User: Which part of the target's surface does this 70-residue minibinder cover? The target is an archease domain-containing protein from the Parcubacteria group.

Target sequence: MTDQGFEILEHTADLRIKAWGKTKEELFKNALRGMAYVQKEEARIKKQESRITKKVQVKSTDMTALLIDFLSEVLTQSQINRVVFFDANFKAFSDTPSADSGQVELEAEIEGIKVDEFDEDIKAVTYHEAEVKQNPEGVYETKIVFDI

Starting binder: NREELIEKARRELDYLRRQIENLKRELEEMRKEGGDDEASREYYKYLKIKFRIKFYLYRYAYEYYRELLQ

Predicted complex (target, then binder):
């Protein structure tokens, strides 16, 4: 595995990545970075530009759904603001379902840079083949399939 | 196994359908009763984009579900 925590998988009618991290929060950050790379490979190069931040809150039924729903919310913010978000700071991250609601949730501040155009117009972040699992070394990983 | 995949896909479609119906309702309410200030216009735009993304996701999930039934 590389230090960046994601890799682009073979291109087809959809686009796929694999993401990983030593913690669930790292997995989520690296999945976000992978989506950002798909949206605009060169966005990370413009380090001198002012960064845009947005707050997001997401609740879902399990950790896999939470990841996909988080990325979907980031994609929504990306499209409305024309920003590639490449980092997140988690203010709250629940990895155990609440007894009352049965839901997991997160609060994050996402950070990105405005872009003139995207390299890829991602239509959706799908649940297809997504499953957050630990490998034998204790690293969390999943595939993510984008509809393009 | 195939039956397990079909059941998972059906639950996913039910979940997405509920989210889409909630967004439709919220969009309709904003059309009827929403203010014309900048915050209201931005929220309406957010809902429209969120709905579009959810619609694409539902369509993708539905196509996969149909393939599983074949």
């Amino acid at each position: 595995m590389t230090d960046q925590g994601f890799e682009i998988l073979e291109h087809t009618a959809d686009l796929r990545i694999k993401a990983w991290g030593k913690t669930k929060e790292e997995l989520f950050k690296n999945a976000l970075r992978g989506m950002a790379y798909v949206q605009k490979e060169e966005a990370r190069i413009k380090k001198q530009e002012s960064r845009i931040t947005k707050k997001v809150q997401v609740k879902s039924t399990d950790m896999t759904a939470l990841l996909i729903d988080f990325l979907s919310e980031v994609l929504t913010q990306s499209q409305i603001n024309r920003v590639v978000f490449f980092d997140a700071n988690f203010k709250a991250f629940s990895d155990t379902p609440s007894a009352d609601s049965g839901q997991v949730e997160l609060e994050a501040e996402i950070e990105g840079i405005k872009v003139d155009e995207f390299d890829e117009d991602i239509k959706a972040v799908t649940y297809h083949e997504a499953e957050v699992k630990q490998n034998p070394e204790g690293v969390y990983e999943t595939k993510i399939v984008f509809d393009i | 196994n195939r039956e397990e995949l079909i059941e998972k896909a059906r639950r996913e479609l039910d979940y997405l359908r509920r989210q889409i119906e909630n967004l439709k309702r919220e969009l309709e309410e904003m059309r009827k009763e929403g203010g014309d200030d900048e915050a209201s216009r931005e929220y309406y735009k957010y809902l429209k984009i969120k709905f579009r993304i959810k619609f694409y996701l539902y369509r993708y999930a539905y196509e996969y579900y149909r393939e599983l039934l074949q």

Advisor: It covers one face of the target's helix around Asp69, Glu73, Thr76 and Ile80, the neighbouring strand from Lys123 to Thr126, and the loop bearing Tyr127 and His128. The binder's second helix makes most of the contacts, with help from its first. All structures and outcomes here are computed rather than measured, with changes in binding read from how a structure predictor rates each variant's interface.

User: The first step is Glu42Met + Lys45Tyr in the binder's second helix. Lys45 rests on the target's Ile80, which Glu42 only grazes. What happens?

Advisor: The modelled interaction gets much weaker, so the starting design remains the running best. No reliable pose emerges. Losing two charged residues at this edge may matter, but the light original contacts do not explain such a drop.

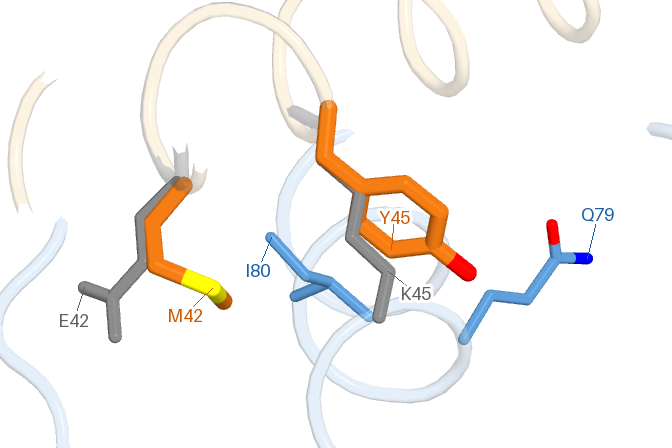
Lys45Tyr + Glu42Met, overlaid on the earlier pose near Gln79 and Ile80, with old side chains gray, new ones orange and target residues blue. Only one of the repeated predictions is pictured each time, with dashes for its possible hydrogen bonds; the text goes by what most predictions agree on, which may be fewer bonds.

User: What about Tyr46Asp + Tyr56Glu? Tyr46 hydrogen-bonds to the target's Glu73 and lies against it and Thr76, while Tyr56 leans on its Lys123.

Advisor: This also greatly weakens the modelled interaction and is dropped. The binder's placement becomes uncertain. Both rings are gone, and Asp46 would bring a negative charge toward the target's Glu73, a plausible source of repulsion.

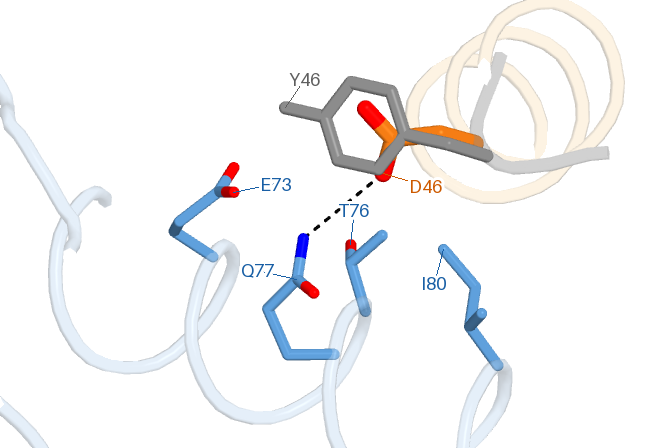
Tyr46Asp beside the target's Glu73, Thr76, Gln77 and Ile80.

User: And Arg52Ser + Ile53Gly? Arg52 hydrogen-bonds to the target's Gln79, and Ile53 sits against its Leu75, Thr76, Gln79 and Ala124.

Advisor: The modelled interaction is far weaker, and the pair is set aside. There is no trustworthy pose to inspect. Glycine probably leaves a central patch uncovered and loosens the helix, though Ser52 may contribute.

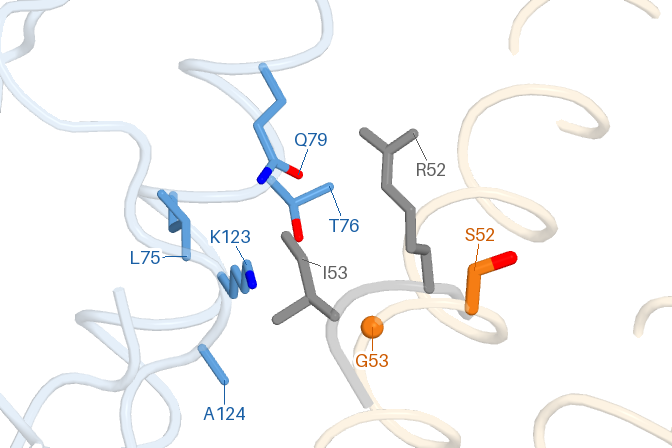
Ile53Gly + Arg52Ser near the target's Leu75, Thr76, Gln79 and Ala124.

User: How does Leu16Lys + Ile53Phe fare? Leu16, in the first helix, just brushes the target's Tyr127, and Ile53 covers the patch around its Leu75.

Advisor: The modelled interaction weakens sharply, so the start stays. Lys16 forms a salt bridge with the target's Asp69 and hydrogen-bonds to its Tyr127, while Phe53 meets its Leu75, Thr76 and Lys123. However, the binder shifts, and Tyr56 and Tyr60 lose their contacts with the target's Lys123 and Asp14. Either larger side chain could be pushing it out of place.

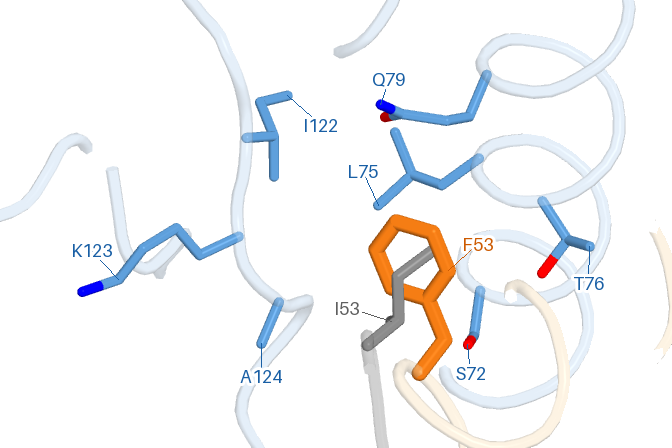
Ile53Phe among the target's Leu75, Thr76, Gln79 and Lys123.

User: Next is Arg52Asn + Arg59Ile. Arg52 has its hydrogen bond to the target's Gln79, and Arg59 has no lasting contact.

Advisor: The modelled interaction gets weaker, and neither is kept. Neither new residue holds on to the target. Asparagine is probably too short to reach Gln79, and removing two positive charges may also count against a largely acidic site.

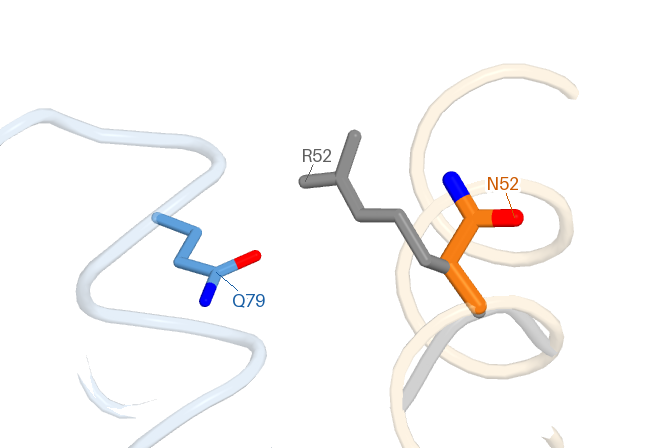
Arg52Asn opposite the target's Gln79.

User: What does Tyr46Gln + Tyr60His do? Tyr46 lies on the target's Glu73 and Thr76. Tyr60 hydrogen-bonds to its Asp14 and touches its Thr126, His128 and Asp147.

Advisor: It makes the modelled interaction much weaker and is discarded. The prediction finds no dependable placement. Smaller side chains may give up too much packing at two separate spots, but their shares cannot be told apart.

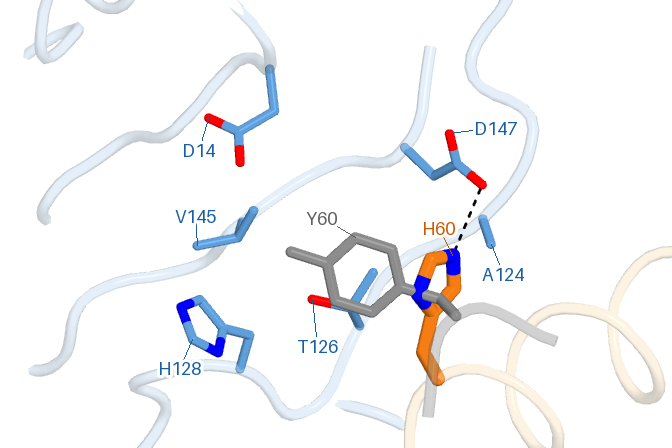
Tyr60His near the target's Asp14, Thr126, His128 and Asp147.

User: What about Ala61Arg alone? Ala61, in the second helix, makes no consistent contact with the target.

Advisor: The modelled interaction gets stronger, and this becomes the running best. Arg61 lies against the target's Tyr127, hydrogen-bonds to it, and bonds to the backbone of Tyr127 and His128. Elsewhere, the binder's Lys8 gains a salt bridge with the target's Glu131. Arginine's length and flat, donor-rich tip appear to suit a loop that alanine cannot reach.

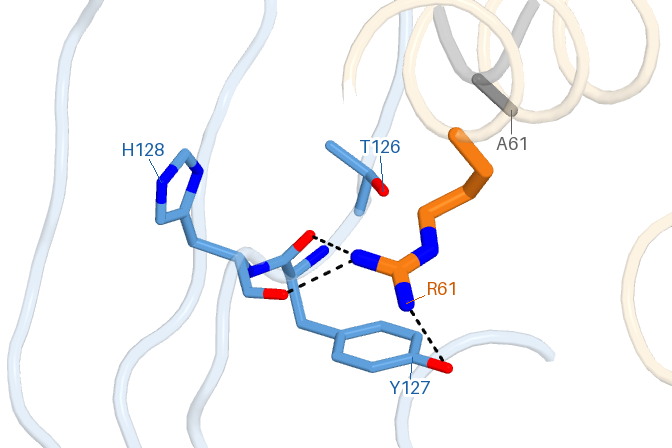
Ala61Arg beside the target's Thr126, Tyr127 and His128.

User: On that design comes Leu57Gln + Tyr60Lys. Leu57 now touches the target's Ile68 and Thr126, while Tyr60 touches its Thr126 and Val145 and hydrogen-bonds to its His128.

Advisor: The pair strengthens the modelled interaction, and both join the running best. Gln57 hydrogen-bonds to the target's Ser72 and Val125 backbone and rests on its Tyr127. Lys60 forms a salt bridge with the target's Asp14 and lies along its Thr126 and Asp147. The Lys8 salt bridge and Arg61's bond to the Tyr127 backbone disappear. Polar side chains seem well matched to this strand edge and its nearby acids, though neither replacement can claim the gain alone.

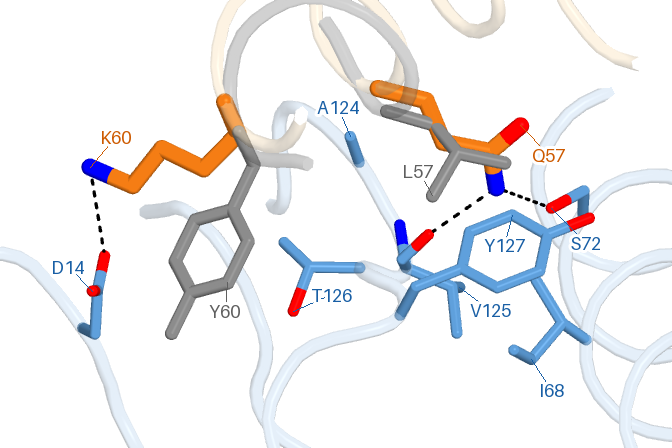
Tyr60Lys + Leu57Gln with the target's Asp14, Ser72, Val125, Thr126 and Tyr127.

User: How about Ile53Tyr + Tyr56Val? Ile53 sits on the target's Leu75 and Thr76, and Tyr56 on its Lys123.

Advisor: A weaker modelled interaction leaves the running best as it is. Tyr53 keeps those contacts and adds the target's Lys123, while Val56 touches its Lys123 and Ala124. Arg52 loses its bond to the target's Gln79, and Lys60 switches its salt bridge from the target's Asp14 to Asp147. A ring at 53 may crowd the patch, although valine could share the blame.

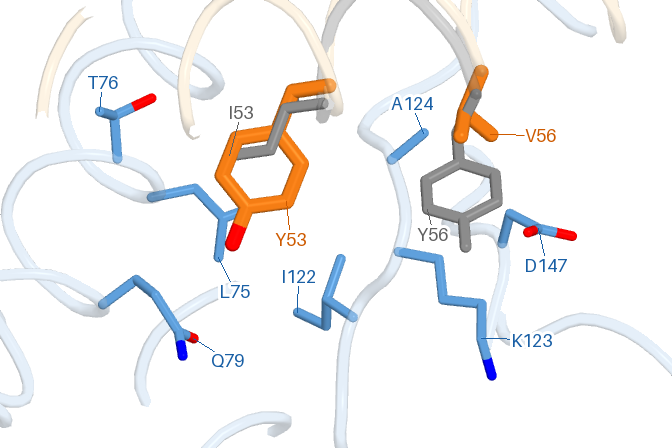
Ile53Tyr + Tyr56Val near the target's Leu75, Thr76, Lys123 and Ala124.

User: And Tyr56Phe + Lys60Thr? Tyr56 leans on the target's Lys123, and Lys60 pairs with its Asp14 while touching its Thr126 and Asp147.

Advisor: The modelled interaction is about the same, so the running best stands. Phe56 still meets the target's Lys123, and Thr60 touches its Thr126 and hydrogen-bonds to its Asp147. This suggests that neither the hydroxyl at 56 nor the charge at 60 is essential.

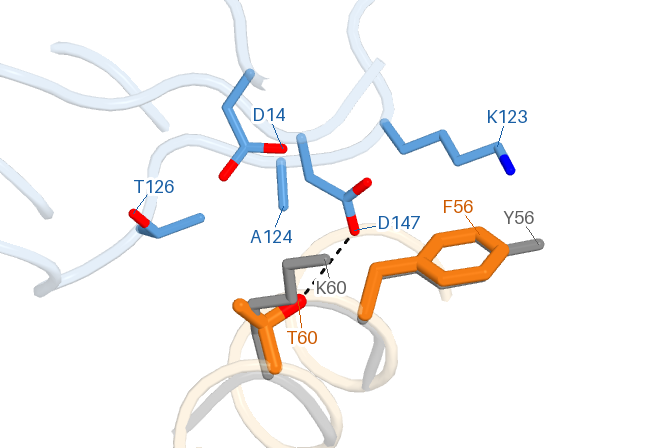
Lys60Thr + Tyr56Phe near the target's Asp14, Lys123, Thr126 and Asp147.

User: What happens with Arg61Lys? Arg61 currently lies against the target's Tyr127.

Advisor: The modelled interaction becomes far weaker, and arginine stays. Lys61 only skims the target's Tyr127 and His128, and the binder's Glu12 and Lys60 lose their packing on the target's Tyr127 and Asp147, respectively. Since the charge is unchanged, the likely difference is arginine's broad guanidinium group, which can lie against an aromatic ring.

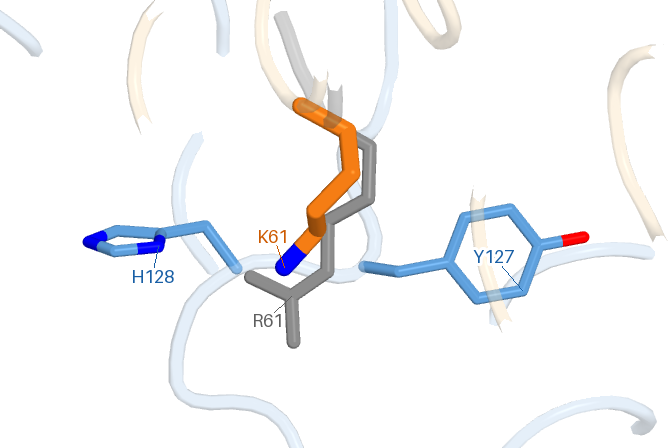
Arg61Lys beside the target's Tyr127 and His128.

User: Then Glu42Thr + Ile53Asp? Glu42 hardly reaches the target's Ile80, and Ile53 covers its Leu75 and Thr76.

Advisor: The modelled interaction is much weaker, and both are rejected. No convincing pose is predicted. Burying a carboxylate against the target's Leu75 would be costly, making Asp53 the likelier cause, though it is not tested alone.

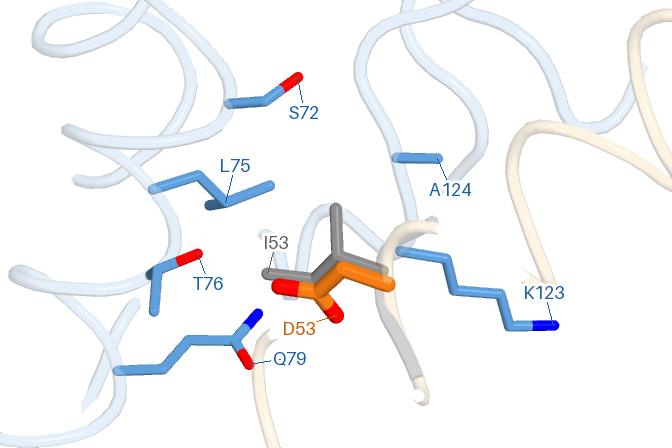
Ile53Asp, overlaid on the earlier pose, near the target's Ser72, Leu75 and Thr76.

User: What of Tyr15Phe + Arg61Gln? Tyr15, in the first helix, hydrogen-bonds to the target's Ser60 and Asp69 and touches its Thr61. Arg61 rests on its Tyr127.

Advisor: Together they weaken the modelled interaction greatly, so neither is carried forward. Phe15 still touches the target's Thr61 but has no hydroxyl for the two hydrogen bonds. Gln61, like lysine, makes only glancing contact with the target's Tyr127 and His128. Losing arginine could be enough, which leaves the hydroxyl's value uncertain.

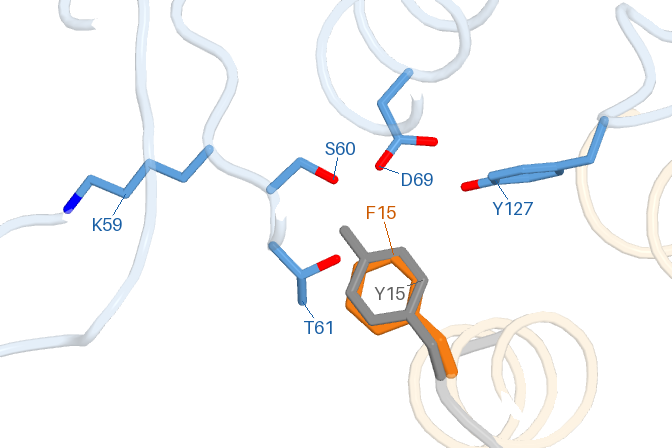
Tyr15Phe near the target's Ser60, Thr61 and Asp69.

User: And Tyr15His + Leu16Ile? Tyr15 has those same bonds to the target's Ser60 and Asp69, and Leu16 now sits on its Tyr127.

Advisor: Here the modelled interaction gets stronger, giving a new running best. His15 touches the target's Ser60 and hydrogen-bonds to its Asp69, while Ile16 stays on its Tyr127. The binder's Gln19 also gains a bond to that Asp69. A smaller polar ring may let the first helix settle closer, but isoleucine's shape could matter too.

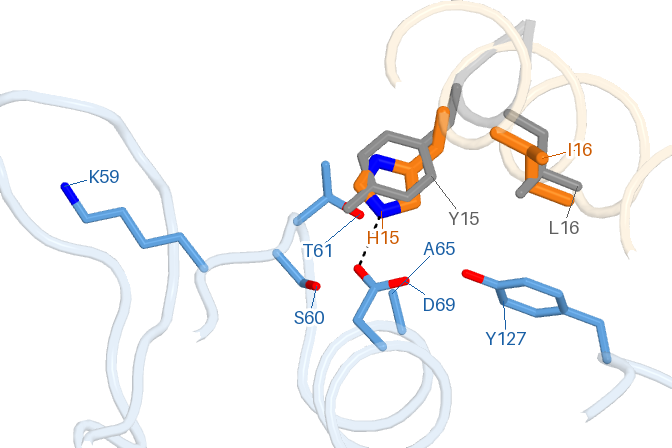
Tyr15His + Leu16Ile with the target's Ser60, Thr61, Asp69 and Tyr127.

User: How does Tyr46Asn + Ile53Phe do? Tyr46 bonds to the target's Glu73 and covers its Thr76, and Ile53 meets its Leu75 and Thr76.

Advisor: The result is a much weaker modelled interaction, and the pair is dropped. Asn46 touches only the target's Ile80, which the binder's Lys45 no longer contacts. Phe53 spreads across the target's Leu75, Thr76, Gln79 and Lys123. Its extra contacts either fail to make up for the lost tyrosine or, perhaps, reflect crowding.

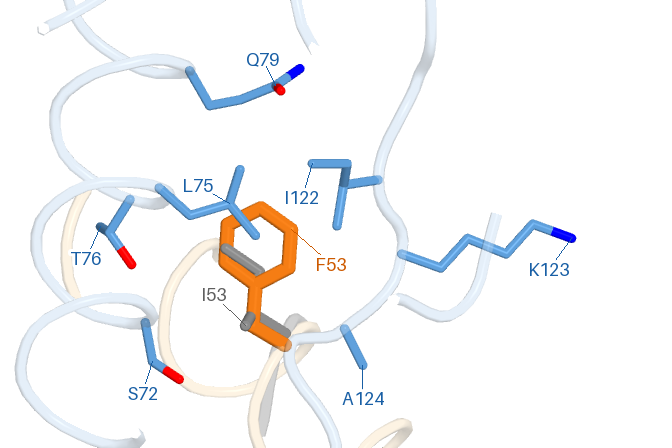
Ile53Phe against the target's Leu75, Thr76, Gln79 and Lys123.

User: What about Glu12Gln + Tyr56Arg? Glu12, in the first helix, touches the target's Tyr127, and Tyr56 its Lys123.

Advisor: The modelled interaction strengthens, and the running best takes both. Gln12 stays on the target's Tyr127. Arg56 lies along its Lys123, Ala124 and Asp147, forming a salt bridge with Asp147 despite the nearby positive charge of Lys123. That bridge may help, as may removing an acid at 12 near an acidic surface.

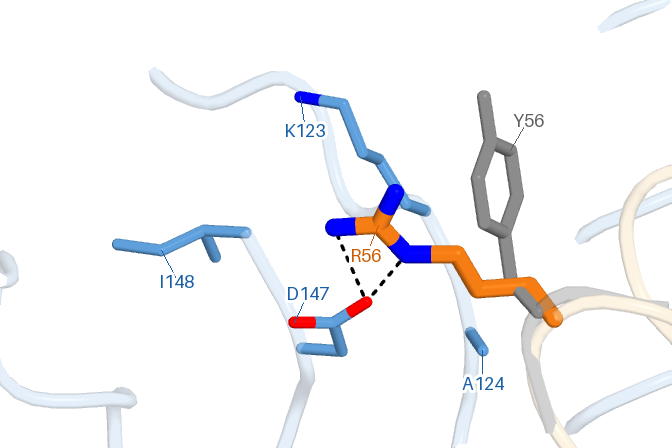
Tyr56Arg beside the target's Lys123, Ala124 and Asp147.

User: And Ile49Val + Arg52Lys? Ile49 rests on the target's Thr76, Gln79 and Ile80, while Arg52 now has no persistent contact.

Advisor: There is little change in the modelled interaction, and the pair is not adopted. Val49 reaches the same target residues, and Lys52 remains free. Both replacements are conservative and seem to leave the fit intact.

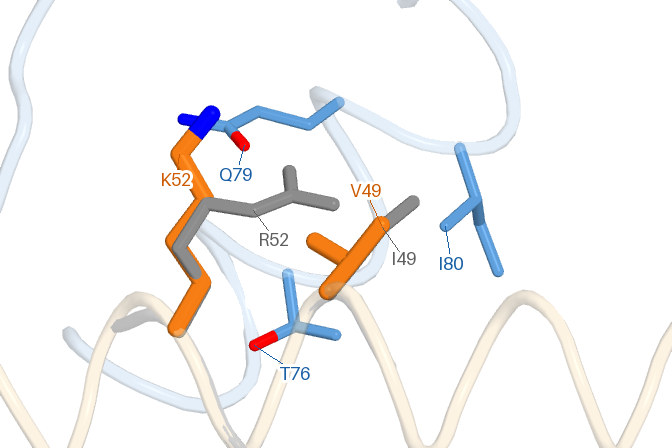
Ile49Val + Arg52Lys near the target's Thr76, Gln79 and Ile80.

User: What does Ile49His + Arg56Met give? Ile49 has those same contacts, and Arg56 pairs with the target's Asp147 beside its Lys123 and Ala124.

Advisor: The modelled interaction holds roughly level, so the running best is unchanged. His49 keeps the packing and adds a hydrogen bond to the target's Gln79, while Met56 scarcely touches its Lys123, Ala124 and Asp147. Either the salt bridge is dispensable, or the new bond and relief from like-charge repulsion offset its loss.

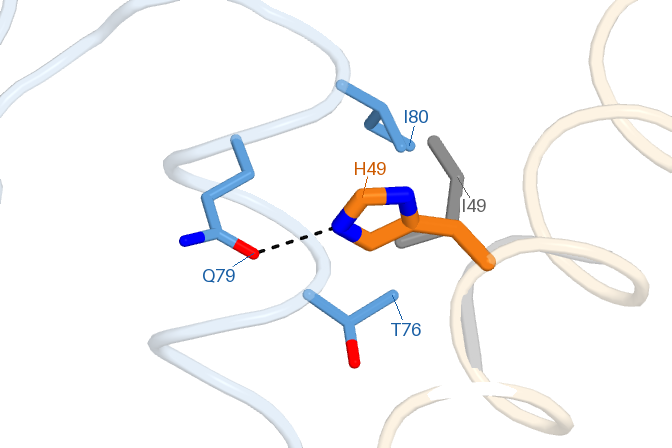
Ile49His against the target's Thr76, Gln79 and Ile80.

User: How about Tyr46Leu + Lys50Pro? Tyr46 bonds to the target's Glu73 and touches its Thr76, and Lys50 forms a salt bridge with the same Glu73.

Advisor: The modelled interaction gets far weaker, and neither is kept. Leu46 meets the target's Ile80 and Pro50 its Thr76, so both links to Glu73 vanish. The binder's Gln57 also comes off the target's Tyr127. Proline probably distorts the helix as well.

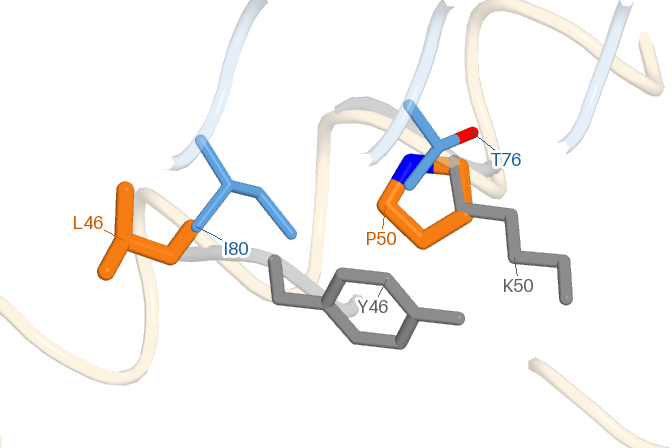
Tyr46Leu + Lys50Pro near the target's Thr76 and Ile80, with the old binder overlaid on the new pose.

User: Which design is best overall?

Advisor: The one that combines Glu12Gln + Tyr15His + Leu16Ile + Tyr56Arg + Leu57Gln + Tyr60Lys + Ala61Arg. Its modelled interaction is far stronger than the start's, and its interface is predicted with confidence.

Final binder: NREELIEKARRQLDHIRRQIENLKRELEEMRKEGGDDEASREYYKYLKIKFRIKFRQYRKRYEYYRELLQ

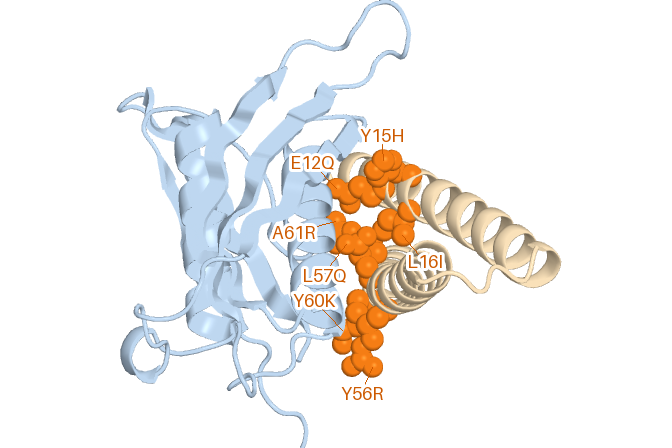
The whole final complex, with the target pale blue, the binder pale orange and side chains that differ from the start as orange spheres.

User: So what does this target want from a binder?

Advisor: The predictions favor a compact nonpolar centre surrounded by hydrogen-bond donors and positive charges. The clearest preference is arginine at binder position 61, against the target's Tyr127, which the binder's Gln12 and Ile16 also touch.

Along the target's helix, they favor retaining the binder's Ile53 on Leu75 and Thr76, and its Tyr46 and Lys50 at Glu73. Every variant that alters these has a weaker modelled interaction, though always with another replacement present. The target's Asp69 is served by the binder's His15, Gln19 and Lys54, and its Ile80 by Lys45 and Ile49.

At the target's strand, they favor glutamine at binder position 57, bonding to the Val125 backbone and nearby Ser72, with Arg56 and Lys60 facing Asp147. There is some latitude, since valine or histidine at 49, phenylalanine or methionine at 56, and threonine at 60 all appear in variants with little predicted change.

The predictions argue against lysine or glutamine at binder position 61, rings, glycine or an acid at 53, smaller side chains at 46, and proline at 50.